# Substitutions in a minibinder against a Sel1 repeat protein

The target is a Sel1 repeat protein from Eubacteriales.

Target sequence: MPRKKQSEIEMLEQEVKRGNIHALYNIGFMYLVGEDVEKDEAKAVQYFKKGCTHQDGRCMQALAMCYRYGDGVEQDESRTLYWLKAGAKIEDPGCMYHYALALLEKDDQSEEAIALMKAAAGKKNKDARTWLKQHGYQQPSLWQRLGGKRT

Starting binder: MTLEEVNKELEKLLAQLKALDPASLAAEGGGKISQEAKDKAAKIAKAFEEVREENVAAQSKLLKKNLPIDREIYLAIAGNPFRIEKFLRVLNQ

Computed backbone of the complex, before any changes:
């Protein structure tokens, strides 16, 4: 057999053993979608849960979505919201964005959701920034605020 | 662009990045990735970010119509930054 390159999974698992707990999200996502490995949603959830114990906001977001869609776990919207809210509390910009989206699905006028979008944009979440722009919350550029030329 | 059209373009851009094999490019350049290859990768990464902004805009329009976020749409959005991050990590070695 031709010699196979060391897989991305193998390199990431070595990073975890070396203390790089942020690799847990990447491993979990590869199993979730079957990238470079056989798809295994239950194993993906195990990696995301381990990342959550280390306060990894991307793992909290991913675990929440596994509960939302029933990927590797039984579908559970209460646990979806729990993990999105938990990630938002530790100021993970992705969880702030997705928690805001979840609030807007229930109440399209949610002031909490709009505040979360602004907070996520302030932490440089590009998706929240674009959302705010599309909904009229982005401040115009300095030249736009000065009205260009007064004519 | 519709969300479906945006996701199709994101898949195309990811395929282009996967076709740029950093190990093979480094072997061709004597262990170093050429500036031409780096410029091509940067151009693709920039195009990906522009289409990602269109993806968020399309998603925002869908939510304005009070539609739930589809699983396949979520996975496409979440997976594309992961794949770009993976590729850029290898380029920075």

All structures and binding outcomes here are computational predictions, and none was measured.

## 1. F82W

Binder F82, in helix 4, had no contacts that could be assigned, because the starting design lacked a reliable pose. F82W was predicted to be neutral. The larger aromatic ring left the placement just as uncertain, and the starting design was kept.

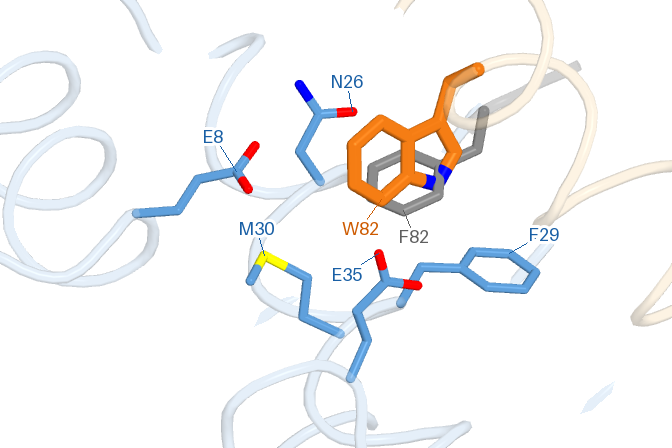
F82W near target N26, F29 and E35, with the old side chain in gray, the new one in orange and target residues in blue. Throughout, dashed lines are the polar contacts of just the one model drawn; the discussion ignores those that don't recur across predictions.

## 2. E49D

The contacts of binder E49, in helix 3, were likewise unknown. Shortening it with E49D was predicted to be beneficial, and this became the best design so far. A defined pose emerged, with D49 forming a salt bridge to target K126. The charge was unchanged, so the shorter side chain may simply have positioned it better.

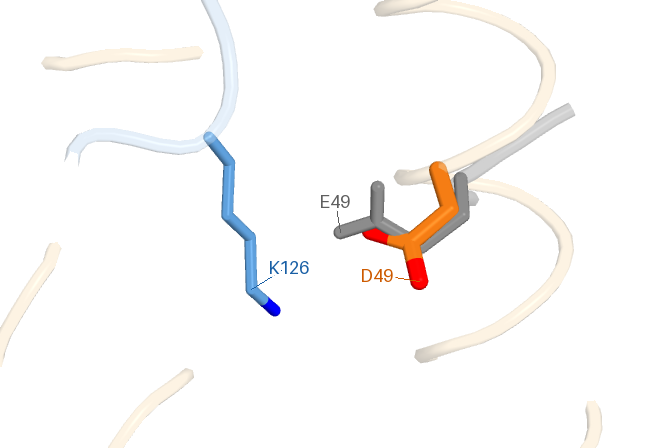
E49D in an overlay with target K126.

## 3. R71E

R71E reversed a charge in helix 4. Binder R71 had formed salt bridges with target E41 and D71 and packed against target Y69 and D71, despite lying near the positive K39. The substitution was expected to hurt badly and was dropped. No reliable pose remained, probably because glutamate turned attraction to those acidic residues into repulsion.

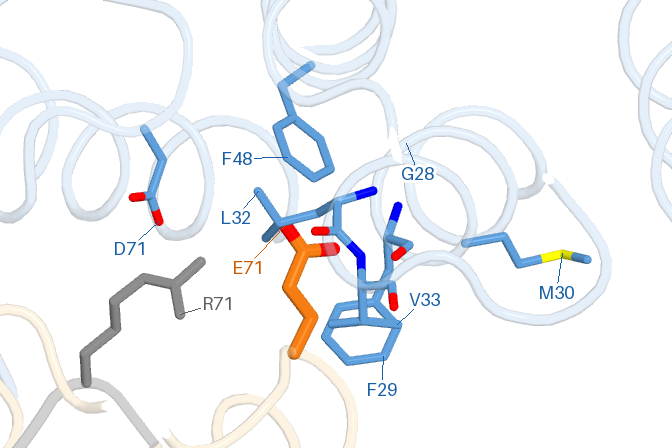
R71E in an overlay with target L32, V33 and D71.

## 4. S24V and F82M

Binder S24, in helix 2, had no consistent contact with the target, while F82 rested on target N26. Together, S24V and F82M were expected to help, and both were carried forward.

V24 made no lasting contact either, but M82 lay against target F29, M30 and E35. The binder shifted, bringing its Y74 and L75 onto target F29. Flexible methionine may fit this largely hydrophobic patch better than a rigid ring, although neither substitution was tested alone.

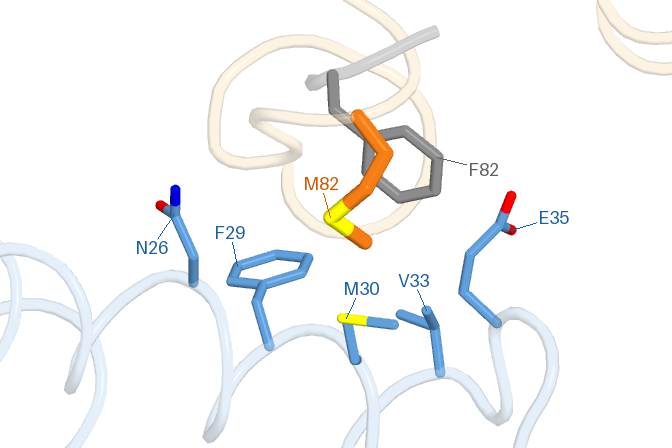
F82M in an overlay with target N26, F29, M30 and E35.

## 5. K65D and Y74W

Binder K65, in helix 3, touched target R68 and E77, and binder Y74, in helix 4, sat against target F29, Q61 and M65. The combination of K65D and Y74W was predicted to be deleterious and was not kept.

D65 lost steady contact, while W74 reached target L32 and A62 and hydrogen-bonded to Q61. The pose moved, breaking the hydrogen bond from binder D70 to target Y69. Either the lost lysine or the bulkier ring could have been responsible.

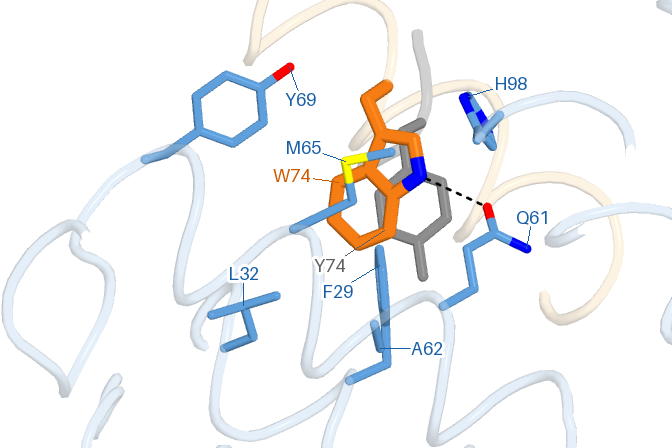
Y74W among target F29, L32, Q61, M65 and Y69.

## 6. D49W

D49W replaced the binder aspartate that paired with target K126. The predicted effect was strongly deleterious, so D49 stayed. The variant could no longer be placed with confidence. Tryptophan cannot form the salt bridge, and since glutamate had also given no clear pose, this position seemed to need both negative charge and short reach.

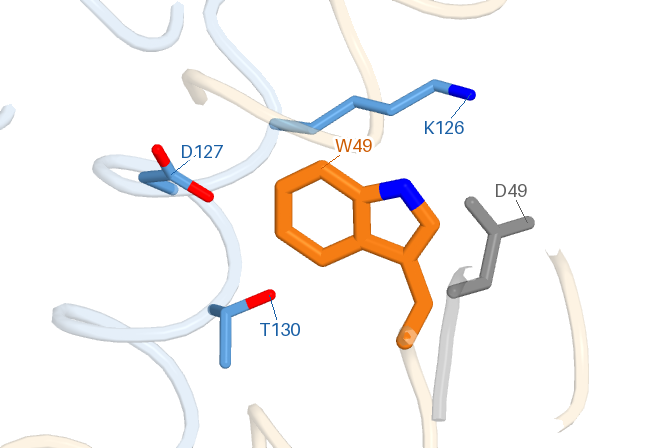
D49W in an overlay with target K126, D127 and T130.

## 7. L75K

Binder L75, in helix 4, nestled against target F29, L32 and V33. L75K was expected to hurt, and leucine was retained. The lysine gained a salt bridge to target D71, but left F29 and came close to the positive K39. Binder M82 also lost target F29 and M30. The new ion pair apparently did not repay the lost hydrophobic packing.

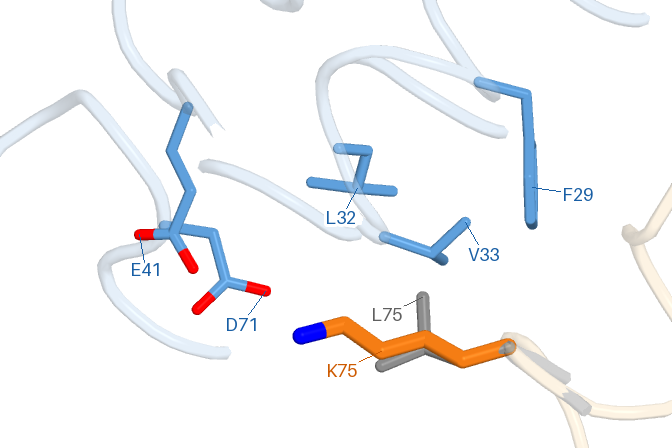
L75K beside target F29, L32, V33 and D71.

## 8. V56D and R83V

In helix 3, binder V56 packed against target D127, T130 and W131. In helix 4, R83 formed a salt bridge with target E35. V56D with R83V was predicted to be highly deleterious, and both were discarded. No dependable pose survived. Placing an acid beside target D127 and removing the partner of E35 were both plausible causes, and this variant could not separate them.

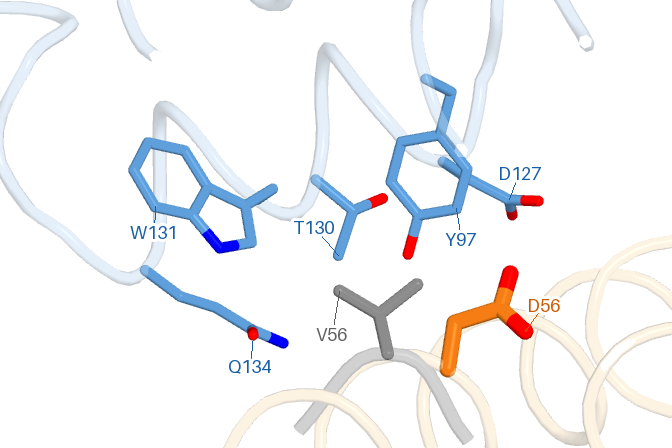
V56D in an overlay with target D127, T130 and W131.

## 9. N66M

Binder N66, in the loop between helices 3 and 4, leaned on target Y69. N66M was expected to hurt severely and was set aside. The binder lost its defined placement, which that modest contact hardly explains. Asparagine often supports turns, so methionine may have disturbed the loop's shape.

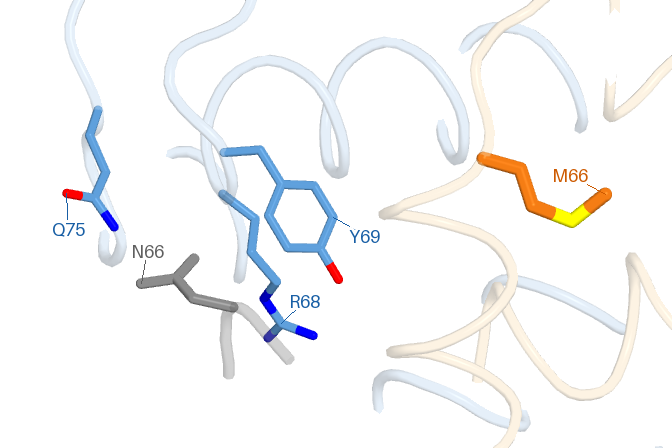
N66M in an overlay with target R68 and Y69.

## 10. S60N

Binder S60, in helix 3, hydrogen-bonded to target W131. The prediction for S60N was beneficial, making it the best design so far. N60 packed against W131 and hydrogen-bonded to target Q134. Elsewhere, binder E53 gained a salt bridge to target K133, and binder N66 a hydrogen bond to target R68. The longer, neutral amide probably suited this mix of aromatic and polar neighbors.

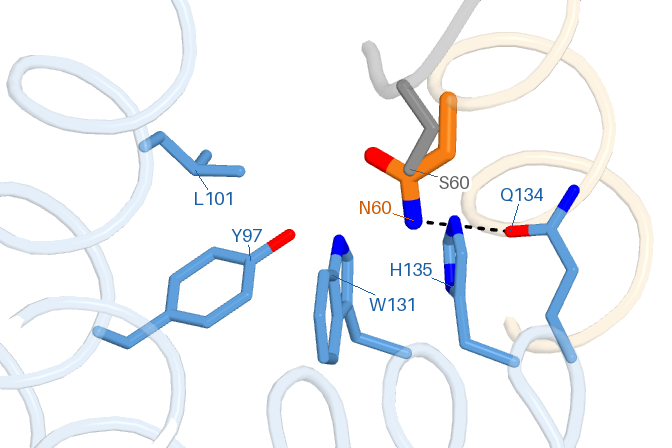
S60N near target W131, Q134 and H135.

## 11. E50R and N60D

Binder E50, in helix 3, had no stable target contact, whereas N60 engaged target W131 and Q134. Combining E50R with N60D was expected to hurt, and the pair was not adopted.

R50 found no steady partner, and D60 hydrogen-bonded to target H135 instead. As the pose shifted, salt bridges broke between binder E53 and target K133 and between binder K65 and target E105. That rearrangement may have contributed to the decline.

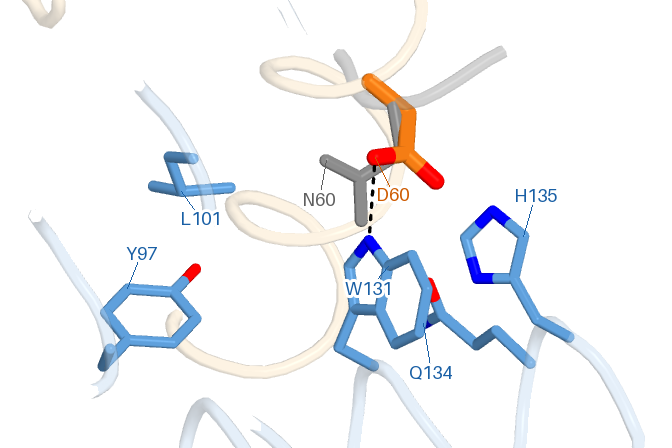
N60D near target W131, Q134 and H135.

## 12. N60D

Here N60D alone replaced the binder amide that contacted target W131 and Q134. It was predicted to be strongly deleterious, so N60 remained. D60 hydrogen-bonded to target W131 and H135, but the binder moved and the same salt bridges broke.

Aspartate is nearly the same size as asparagine, which pointed to its charge or its inability to donate a side-chain hydrogen bond. The milder loss in variant 11 suggested that E50R had partly compensated.

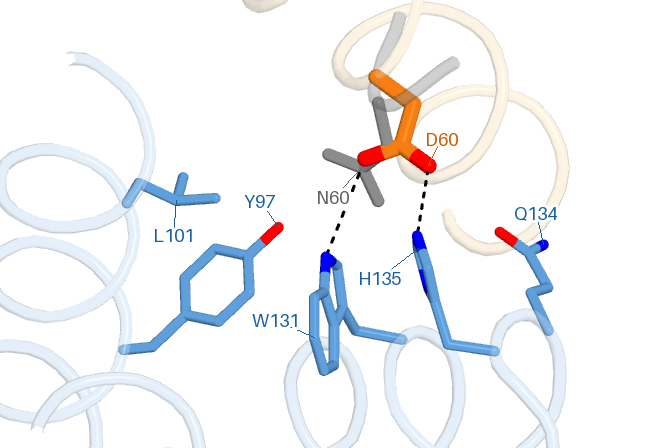
N60D with target Y97, W131, Q134 and H135.

## 13. E50R and P81Q

Binder E50 had no regular target partner, while P81, in helix 4, lay on target Y25, N26 and F29. E50R with P81Q was predicted to be beneficial, and this variant became the best design so far.

Neither new side chain held a steady contact, so the effect was probably indirect. In the shifted pose, binder V56 regained target W131 and the backbone of binder I69 hydrogen-bonded to target Y69, although the salt bridges to target K133 and E105 were lost. Removing proline may have relaxed the helix, and R50 may have improved the overall charge balance, but their shares remained unresolved.

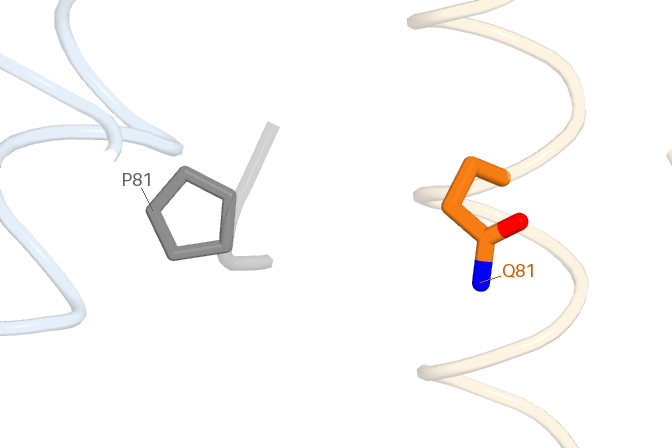
P81Q in an overlay, with no target residue close enough to be drawn.

## 14. A78T

Binder A78, in helix 4, sat against target F29. A78T was expected to hurt substantially and was rejected. Threonine still touched F29, but binder Y74 lost its hydrogen bond to target Q61 and its packing against Q61 and H98. The branched side chain probably kept the helix from seating as closely.

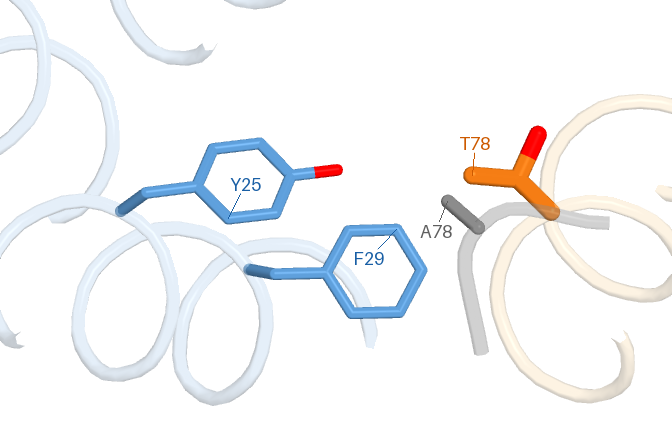
A78T beside target Y25 and F29.

## 15. Q59W

Binder Q59, in helix 3, made no persistent target contact. Q59W was predicted to be very deleterious, and glutamine was kept. The tryptophan packed against target H98 and L101, but the pose changed. Binder Y74 again lost target Q61 and H98, and binder R52 approached the like-charged target K126. The bulky ring seemed to gain its contacts at the expense of better ones.

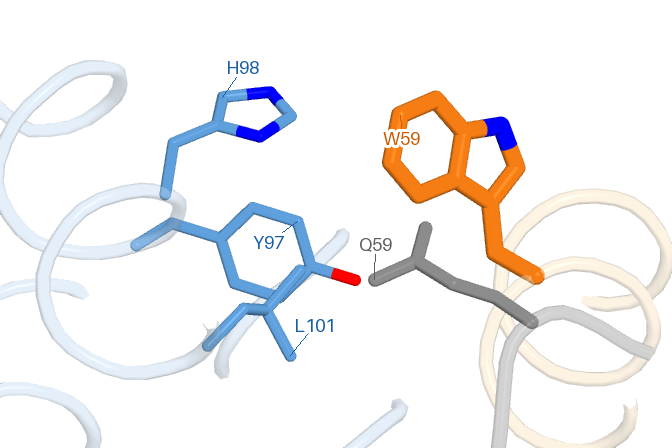
Q59W near target Y97, H98 and L101.

## 16. T2N

Binder T2, in the N-terminal loop, did not consistently touch the target. The prediction for T2N was neutral, and it was not carried forward. N2 also lacked a steady partner, as might be expected of a polar exchange outside the interface. Binder L75 lost contact with target L32, with no evident cost.

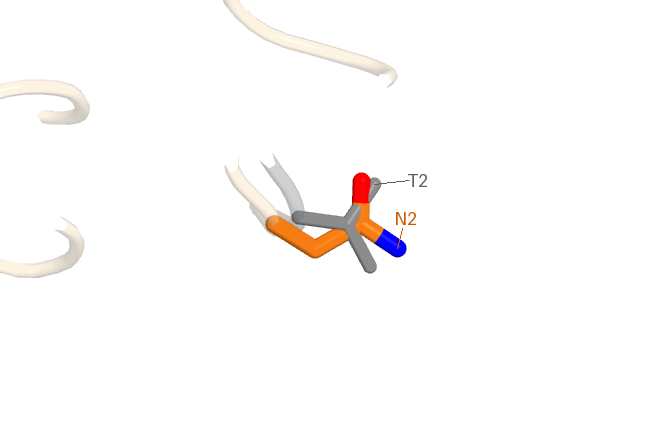
T2N, with no target residue near enough to be shown.

## The final design

Variant 13 was the best overall, carrying S24V, E49D, E50R, S60N, P81Q and F82M. It was predicted to bind far better than the starting design and had a confidently modelled interface.

Final binder: MTLEEVNKELEKLLAQLKALDPAVLAAEGGGKISQEAKDKAAKIAKAFDRVREENVAAQNKLLKKNLPIDREIYLAIAGNQMRIEKFLRVLNQ

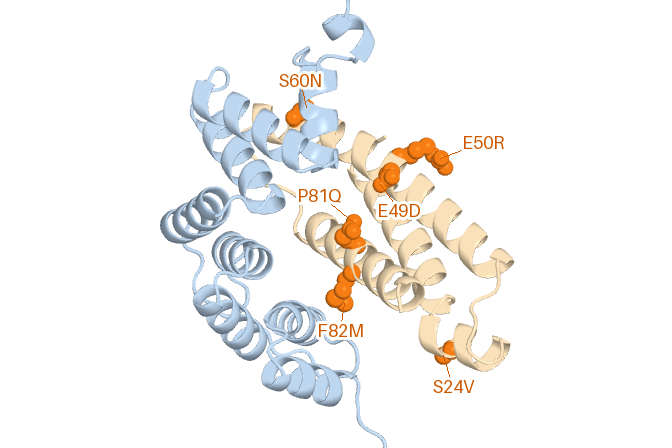
The final complex, with the target in pale blue, the binder in pale orange and side chains that differ from the start as orange spheres.

## What this target wants from a binder

On binder helix 3, the predictions favor a short acid at position 49 for target K126 and a neutral amide at 60 beside target W131 and H135. Between them, binder V56 packed against target D127, T130 and W131, though it was never changed alone. In the following loop, asparagine was preferred to methionine at 66.

On helix 4, they favor a positive residue at 71 for target E41 and D71, a hydrophobic one at 75 for target L32 and V33, and a small one at 78 against target F29. The best model also had binder M82 on target F29 and binder Y74 against target Q61, M65, Y69 and H98. Further salt bridges joined binder R52, R83, E85 and K86 to target D127, E35, R58 and E8, respectively, but their individual value was not tested.

The predictions argue against tryptophan at binder positions 49 or 59, acids at 60 or 71, lysine at 75 and threonine at 78. A new contact was not enough when it came with the loss of established ones, particularly those of binder Y74.